# Side-chain replacements in an antibody against threonine dehydratase

The target is threonine dehydratase from Bacillaceae, or possibly one domain of it.

Target sequence: MEYSLYKKDGKFPCDVTVDYENMVFTVRDSDTTGEVFNSASEVAEWIKQHWSVDQFQQPDDYYDLMKHLESSLQEEIKYE

Starting antibody Fv, numbered sequentially along each chain: VH: QVQLQESGPGLVKPSQTLSLTCSFSGFSISNRDIYSGWIRQPSGKGLEWLAYITGLGTKYYNPSLKSRLTISKDTSKNQVSLKITSVTAADTAVYFCARSLSGGIDYWGQGTLVTVSS VL: DIQMTQSTSSLSASVGDRVTITCRASQRIDNFLAWYQQKPGKAVKLLIYYASRLQSGVPSRFSGSGSGTDYTLTISSLQQEDFATYFCQQDGSGPYTFGQGTKLEIK

Every structure here is a computed model, and every binding outcome is a prediction drawn from it rather than a measurement.

## Heavy L56Y

The starting antibody is the first template, the best design so far against which a replacement is judged. Heavy L56, in CDR-H2, rests against target N38. In the model, changing it to tyrosine seems to do nothing for binding, so the template stands.

The ring meets the same N38, while light N31 loses contact with target Y63. The larger side chain apparently finds nothing more to hold.

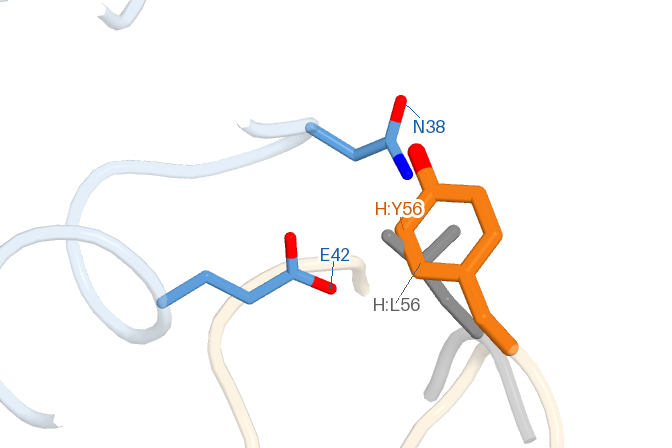
Heavy L56Y beside target N38 and E42, with the old side chain gray, the new one orange and target residues blue. Only one of the repeated predictions is pictured each time, with dashes for its possible hydrogen bonds; the description keeps to bonds found in a majority of the models.

## Heavy Y60R

Heavy Y60, also in CDR-H2, only grazes target E45. Arginine here counts as a loss for predicted binding, and the template keeps tyrosine.

A positive charge near a glutamate might look attractive, but this design yields no reliable pose, so its contacts cannot explain the result.

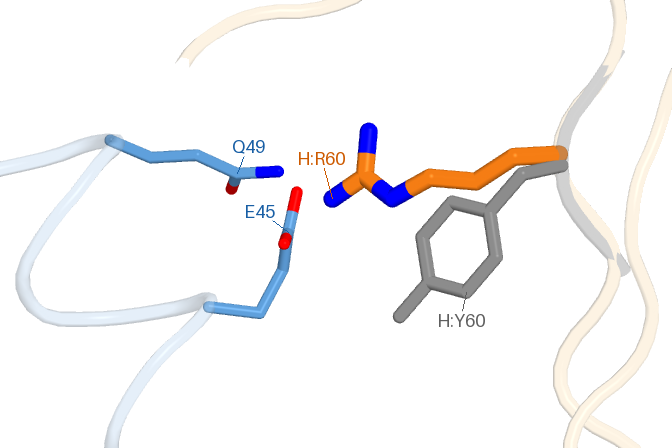
Heavy Y60R, laid onto the template's pose, near target E45 and Q49.

## Light F32W

Light F32, in CDR-L1, lies against target K48, Y62 and M66. Relative to the template, the tryptophan design is predicted to bind about the same, and phenylalanine stays.

Tryptophan still meets K48 and M66 but trades packing against Y62 for a hydrogen bond. Elsewhere, heavy N31 loses its packing against target E80. Either aromatic ring seems able to cover this patch.

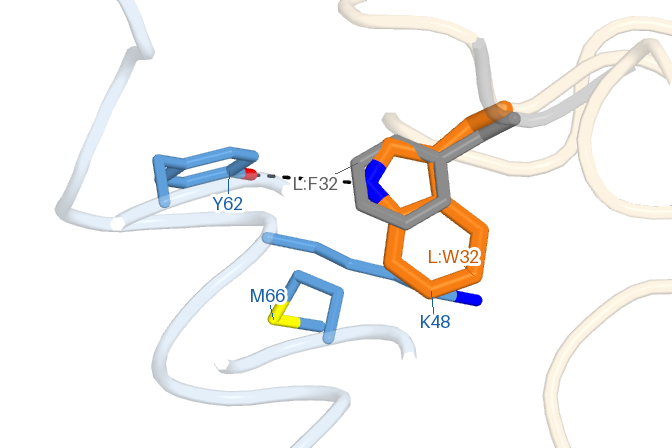
Light F32W among target K48, Y62 and M66.

## Heavy S102I

Heavy S102, in CDR-H3, makes only glancing contact with target A44, K48, E70 and L73. Its replacement by isoleucine is classed as enhancing predicted affinity, and this design becomes the template.

Isoleucine fits against target S41, A44, L69, E70 and L73, although light Y50 loses contact with target M66. The branched hydrocarbon probably fills a partly nonpolar hollow between helices that serine leaves open.

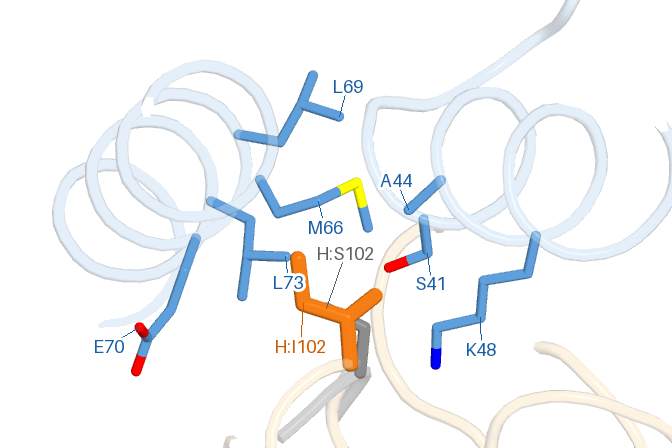
Heavy S102I with target S41, A44, L69, E70 and L73 among its neighbors.

## Heavy N31Y

Heavy N31, in CDR-H1, touches target E80 and forms a hydrogen bond with it. With tyrosine in its place, computed binding is greatly weakened relative to the template, which is retained.

The model cannot place this design with confidence. The long ring may not fit where the compact amide meets E80, but that remains conjecture.

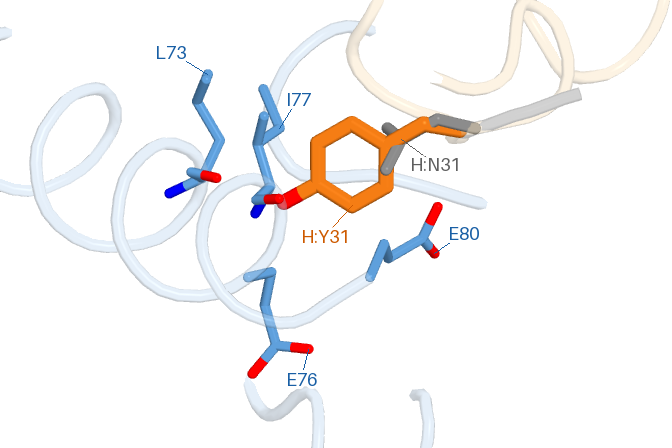
Heavy N31Y, laid onto the template's pose, near target L73, E76, I77 and E80.

## Heavy D33S

Heavy D33, in CDR-H1, forms hydrogen bonds with the side chains of target Y20 and S41 and the backbone of A40 and S41. Its own backbone also bonds to S41, and it packs against Y20 and L73. Upon replacement by serine, the complex is predicted to form far less readily, so aspartate stays.

No dependable pose emerges. Aspartate's negative charge suits the exposed backbone NH groups at the start of a helix, and the shorter, neutral serine probably cannot sustain that network.

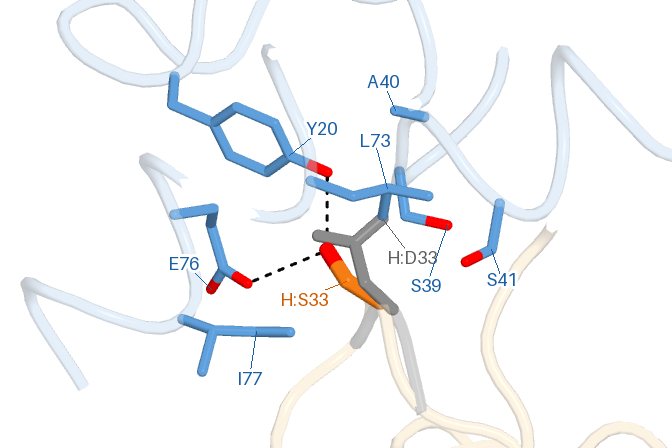
Heavy D33S near target Y20, A40, S41 and L73.

## Heavy D33W

Tryptophan now replaces the same aspartate, the partner of target Y20, A40 and S41. The change seems to hurt predicted binding severely and is not carried forward.

Again the pose is uncertain. With a small and a large side chain both faring badly, the likely requirement is the carboxylate itself.

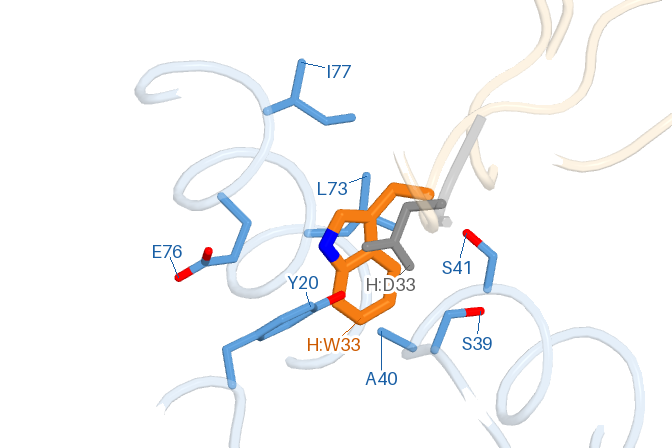
Heavy D33W, laid onto the template's pose, near target Y20, A40, S41 and L73.

## Light R53Y

Light R53, in CDR-L2, lies against target K67 and forms a salt bridge with E70. Tyrosine here counts as a large win for predicted binding and joins heavy S102I in the template.

The salt bridge disappears, but the K67 contact remains. Light Y49 gains a hydrogen bond to K67, and light Y50 regains target M66. Removing a positive charge beside the lysine may let the neighboring residues settle more favorably, outweighing the lost ion pair.

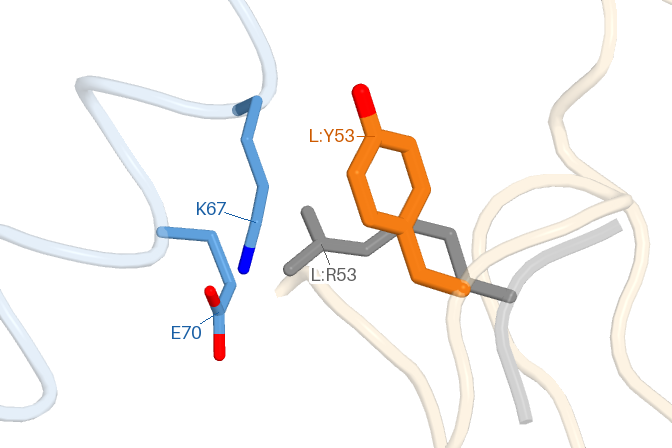
Light R53Y beside target K67 and E70.

## Heavy G103L

Heavy G103, in CDR-H3, scarcely reaches target E70. Relative to the template, the leucine design is expected to bind better, and it becomes the new template.

Leucine packs against E70 and bonds to it through its backbone. Heavy D33 and I102 both gain contact with target A40, and heavy Y35 gains a hydrogen bond to target E45. The bonds from the heavy R32 backbone to target S39 and from light Y49 to target K67 are lost. The benefit may come from both the local packing and a small shift across the interface.

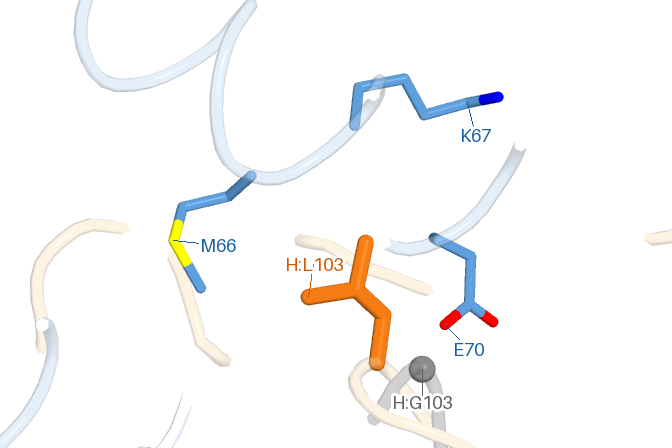
Heavy G103L beside target M66, K67 and E70.

## Heavy D33V

In this template, heavy D33 retains its hydrogen bonds and rests against target Y20, A40 and L73. Its replacement by valine is classed as strongly reducing predicted affinity and is set aside.

Valine touches target L73 and I77 and keeps the bond from its own backbone to S41, but every side-chain hydrogen bond is gone. Heavy L101 also loses target L73, and heavy I102 loses target A40. Nonpolar contact apparently cannot substitute for the aspartate's polar network.

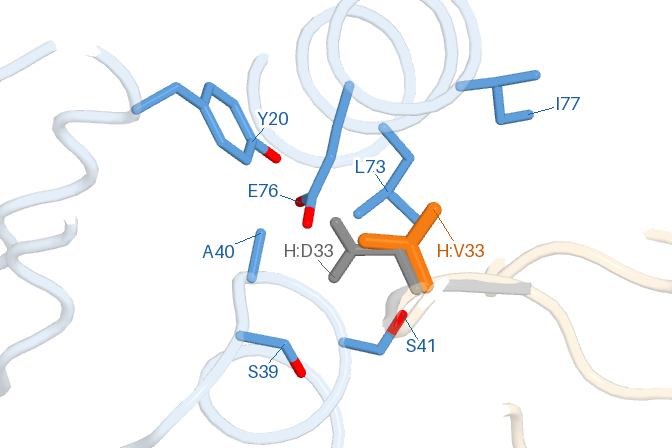
Heavy D33V near target Y20, A40, S41, L73 and I77.

## Light N31D

Light N31, in CDR-L1, leans on target Y63. With aspartate in its place, computed binding is essentially unchanged, and the template keeps asparagine.

Aspartate makes the same contact. The two side chains are similar in shape, which suggests that the added charge matters little here.

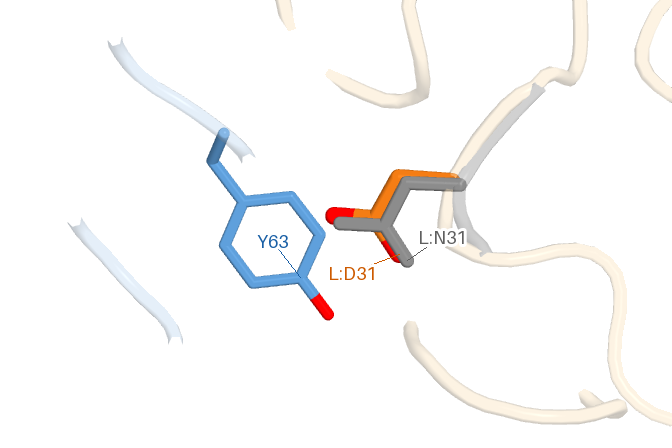
Light N31D beside target Y63.

## Light Y53N

Light Y53, the tyrosine introduced in CDR-L2, rests against target K67. Upon replacement by asparagine, the complex is predicted to form about as readily, and tyrosine remains in the template.

Asparagine only brushes K67. Light Y49 loses its packing against that lysine, and heavy I102 loses a backbone hydrogen bond to target K48. Since the ring is dispensable here, the earlier gain from light R53Y probably owes more to removing arginine than to adding tyrosine.

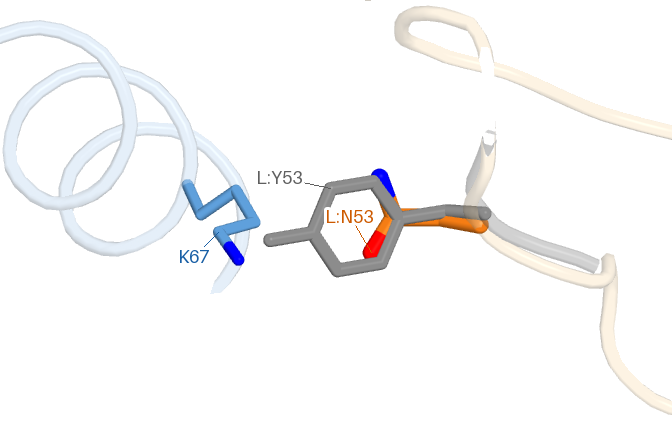
Light Y53N beside target K67.

## Heavy R32S

Heavy R32, in CDR-H1, lies across target M23, F25 and S39 and forms a hydrogen bond with the backbone of N38. Shortening it to serine seems to make no real difference to predicted binding, and the template stands.

Serine makes only faint contact with target N38, S39 and S41, and heavy D33 loses its bond to the S41 side chain. The contacts do not explain why these losses cost so little. A residue can evidently touch a broad surface without being essential.

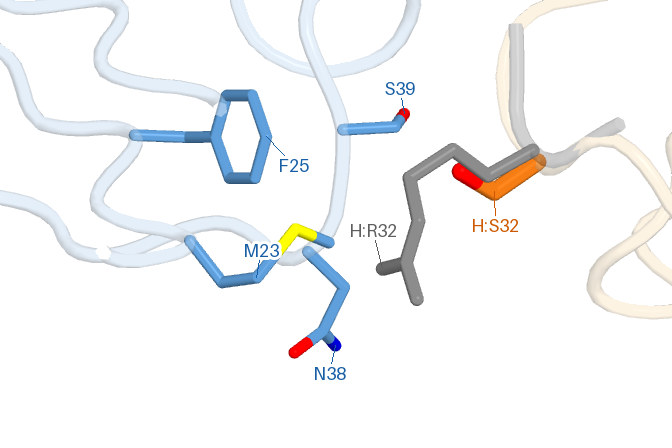
Heavy R32S near target M23, F25, N38 and S39.

## Heavy N31H

Heavy N31 still touches target E80 and forms a hydrogen bond with it. Histidine here counts as neutral for predicted binding, so asparagine stays.

Histidine preserves the E80 bond and packs against target I77, while heavy D33 gains packing against target S41. Unlike tyrosine, this smaller ring may hold its donor at a suitable distance from the glutamate.

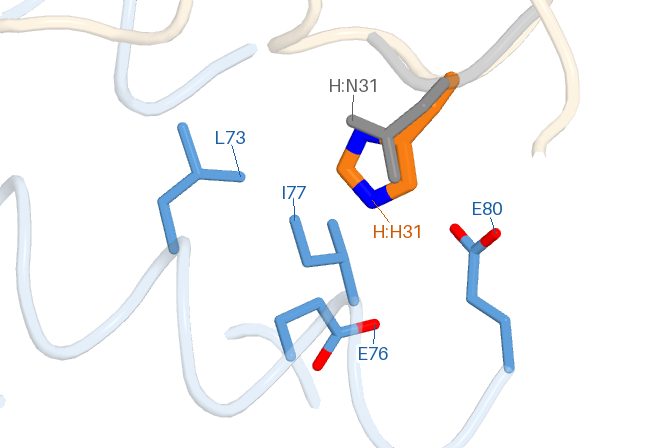
Heavy N31H near target L73, E76, I77 and E80.

## Heavy L101Y

Heavy L101, in CDR-H3, sits against target E70 and L73. Relative to the template, the tyrosine design is expected to bind worse, and leucine is kept.

The ring instead meets target Q74 and I77, farther along the helix. Heavy D33 and I102 lose target A40. Heavy Y35 moves its hydrogen bond from target E45 to the S41 backbone, and light Y96 takes up E45. The extra bulk probably disturbs the fit of the neighboring loops.

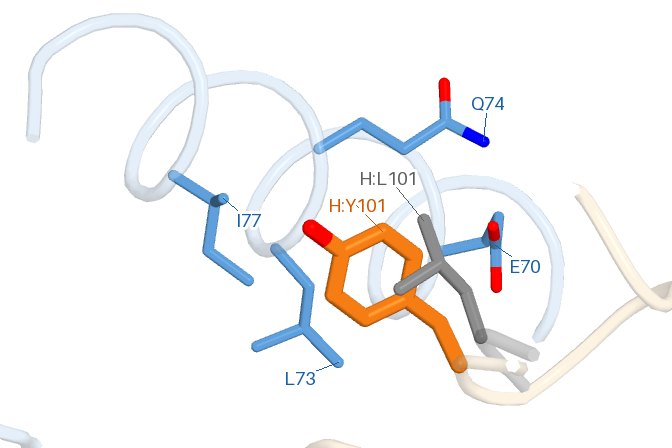
Heavy L101Y beside target E70, L73, Q74 and I77.

## Heavy S102I, heavy G103L and light R53Y together

The best design overall carries these three replacements. It is predicted to bind far better than the starting antibody, and its interface is modelled with confidence.

Final sequence: VH: QVQLQESGPGLVKPSQTLSLTCSFSGFSISNRDIYSGWIRQPSGKGLEWLAYITGLGTKYYNPSLKSRLTISKDTSKNQVSLKITSVTAADTAVYFCARSLILGIDYWGQGTLVTVSS VL: DIQMTQSTSSLSASVGDRVTITCRASQRIDNFLAWYQQKPGKAVKLLIYYASYLQSGVPSRFSGSGSGTDYTLTISSLQQEDFATYFCQQDGSGPYTFGQGTKLEIK

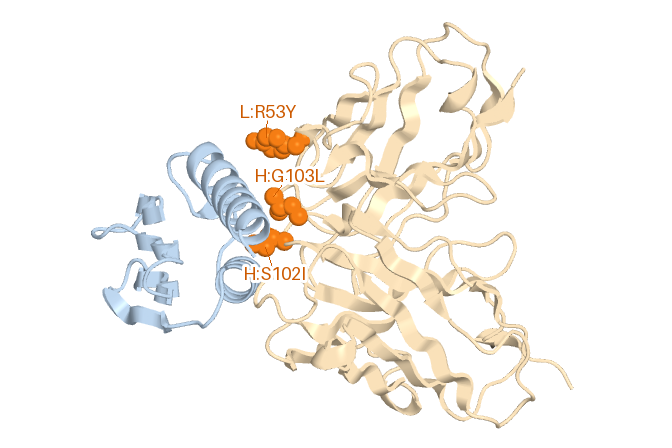
The final complex, with the target pale blue, the antibody pale orange and the side chains that differ from the start as orange spheres.

The predictions favor a polar anchor beside a cluster of aliphatic side chains. The anchor is aspartate at heavy 33, bonded to target Y20, A40 and S41. The cluster is heavy L101, I102 and L103, which together cover target E70 and L73, with the isoleucine reaching A44 and L69. Around this core, the models favor a compact hydrogen-bond donor, asparagine or histidine, at heavy 31 and a neutral residue, tyrosine or asparagine, at light 53. Phenylalanine and tryptophan serve alike at light 32, and heavy 32, heavy 56 and light 31 each tolerate the one alternative tried.

The predictions weigh most heavily against serine, valine or tryptophan at heavy 33, tyrosine at heavy 31, and arginine at light 53 beside target K67. They also disfavor tyrosine at heavy 101, arginine at heavy 60, and the small serine and glycine at heavy 102 and 103.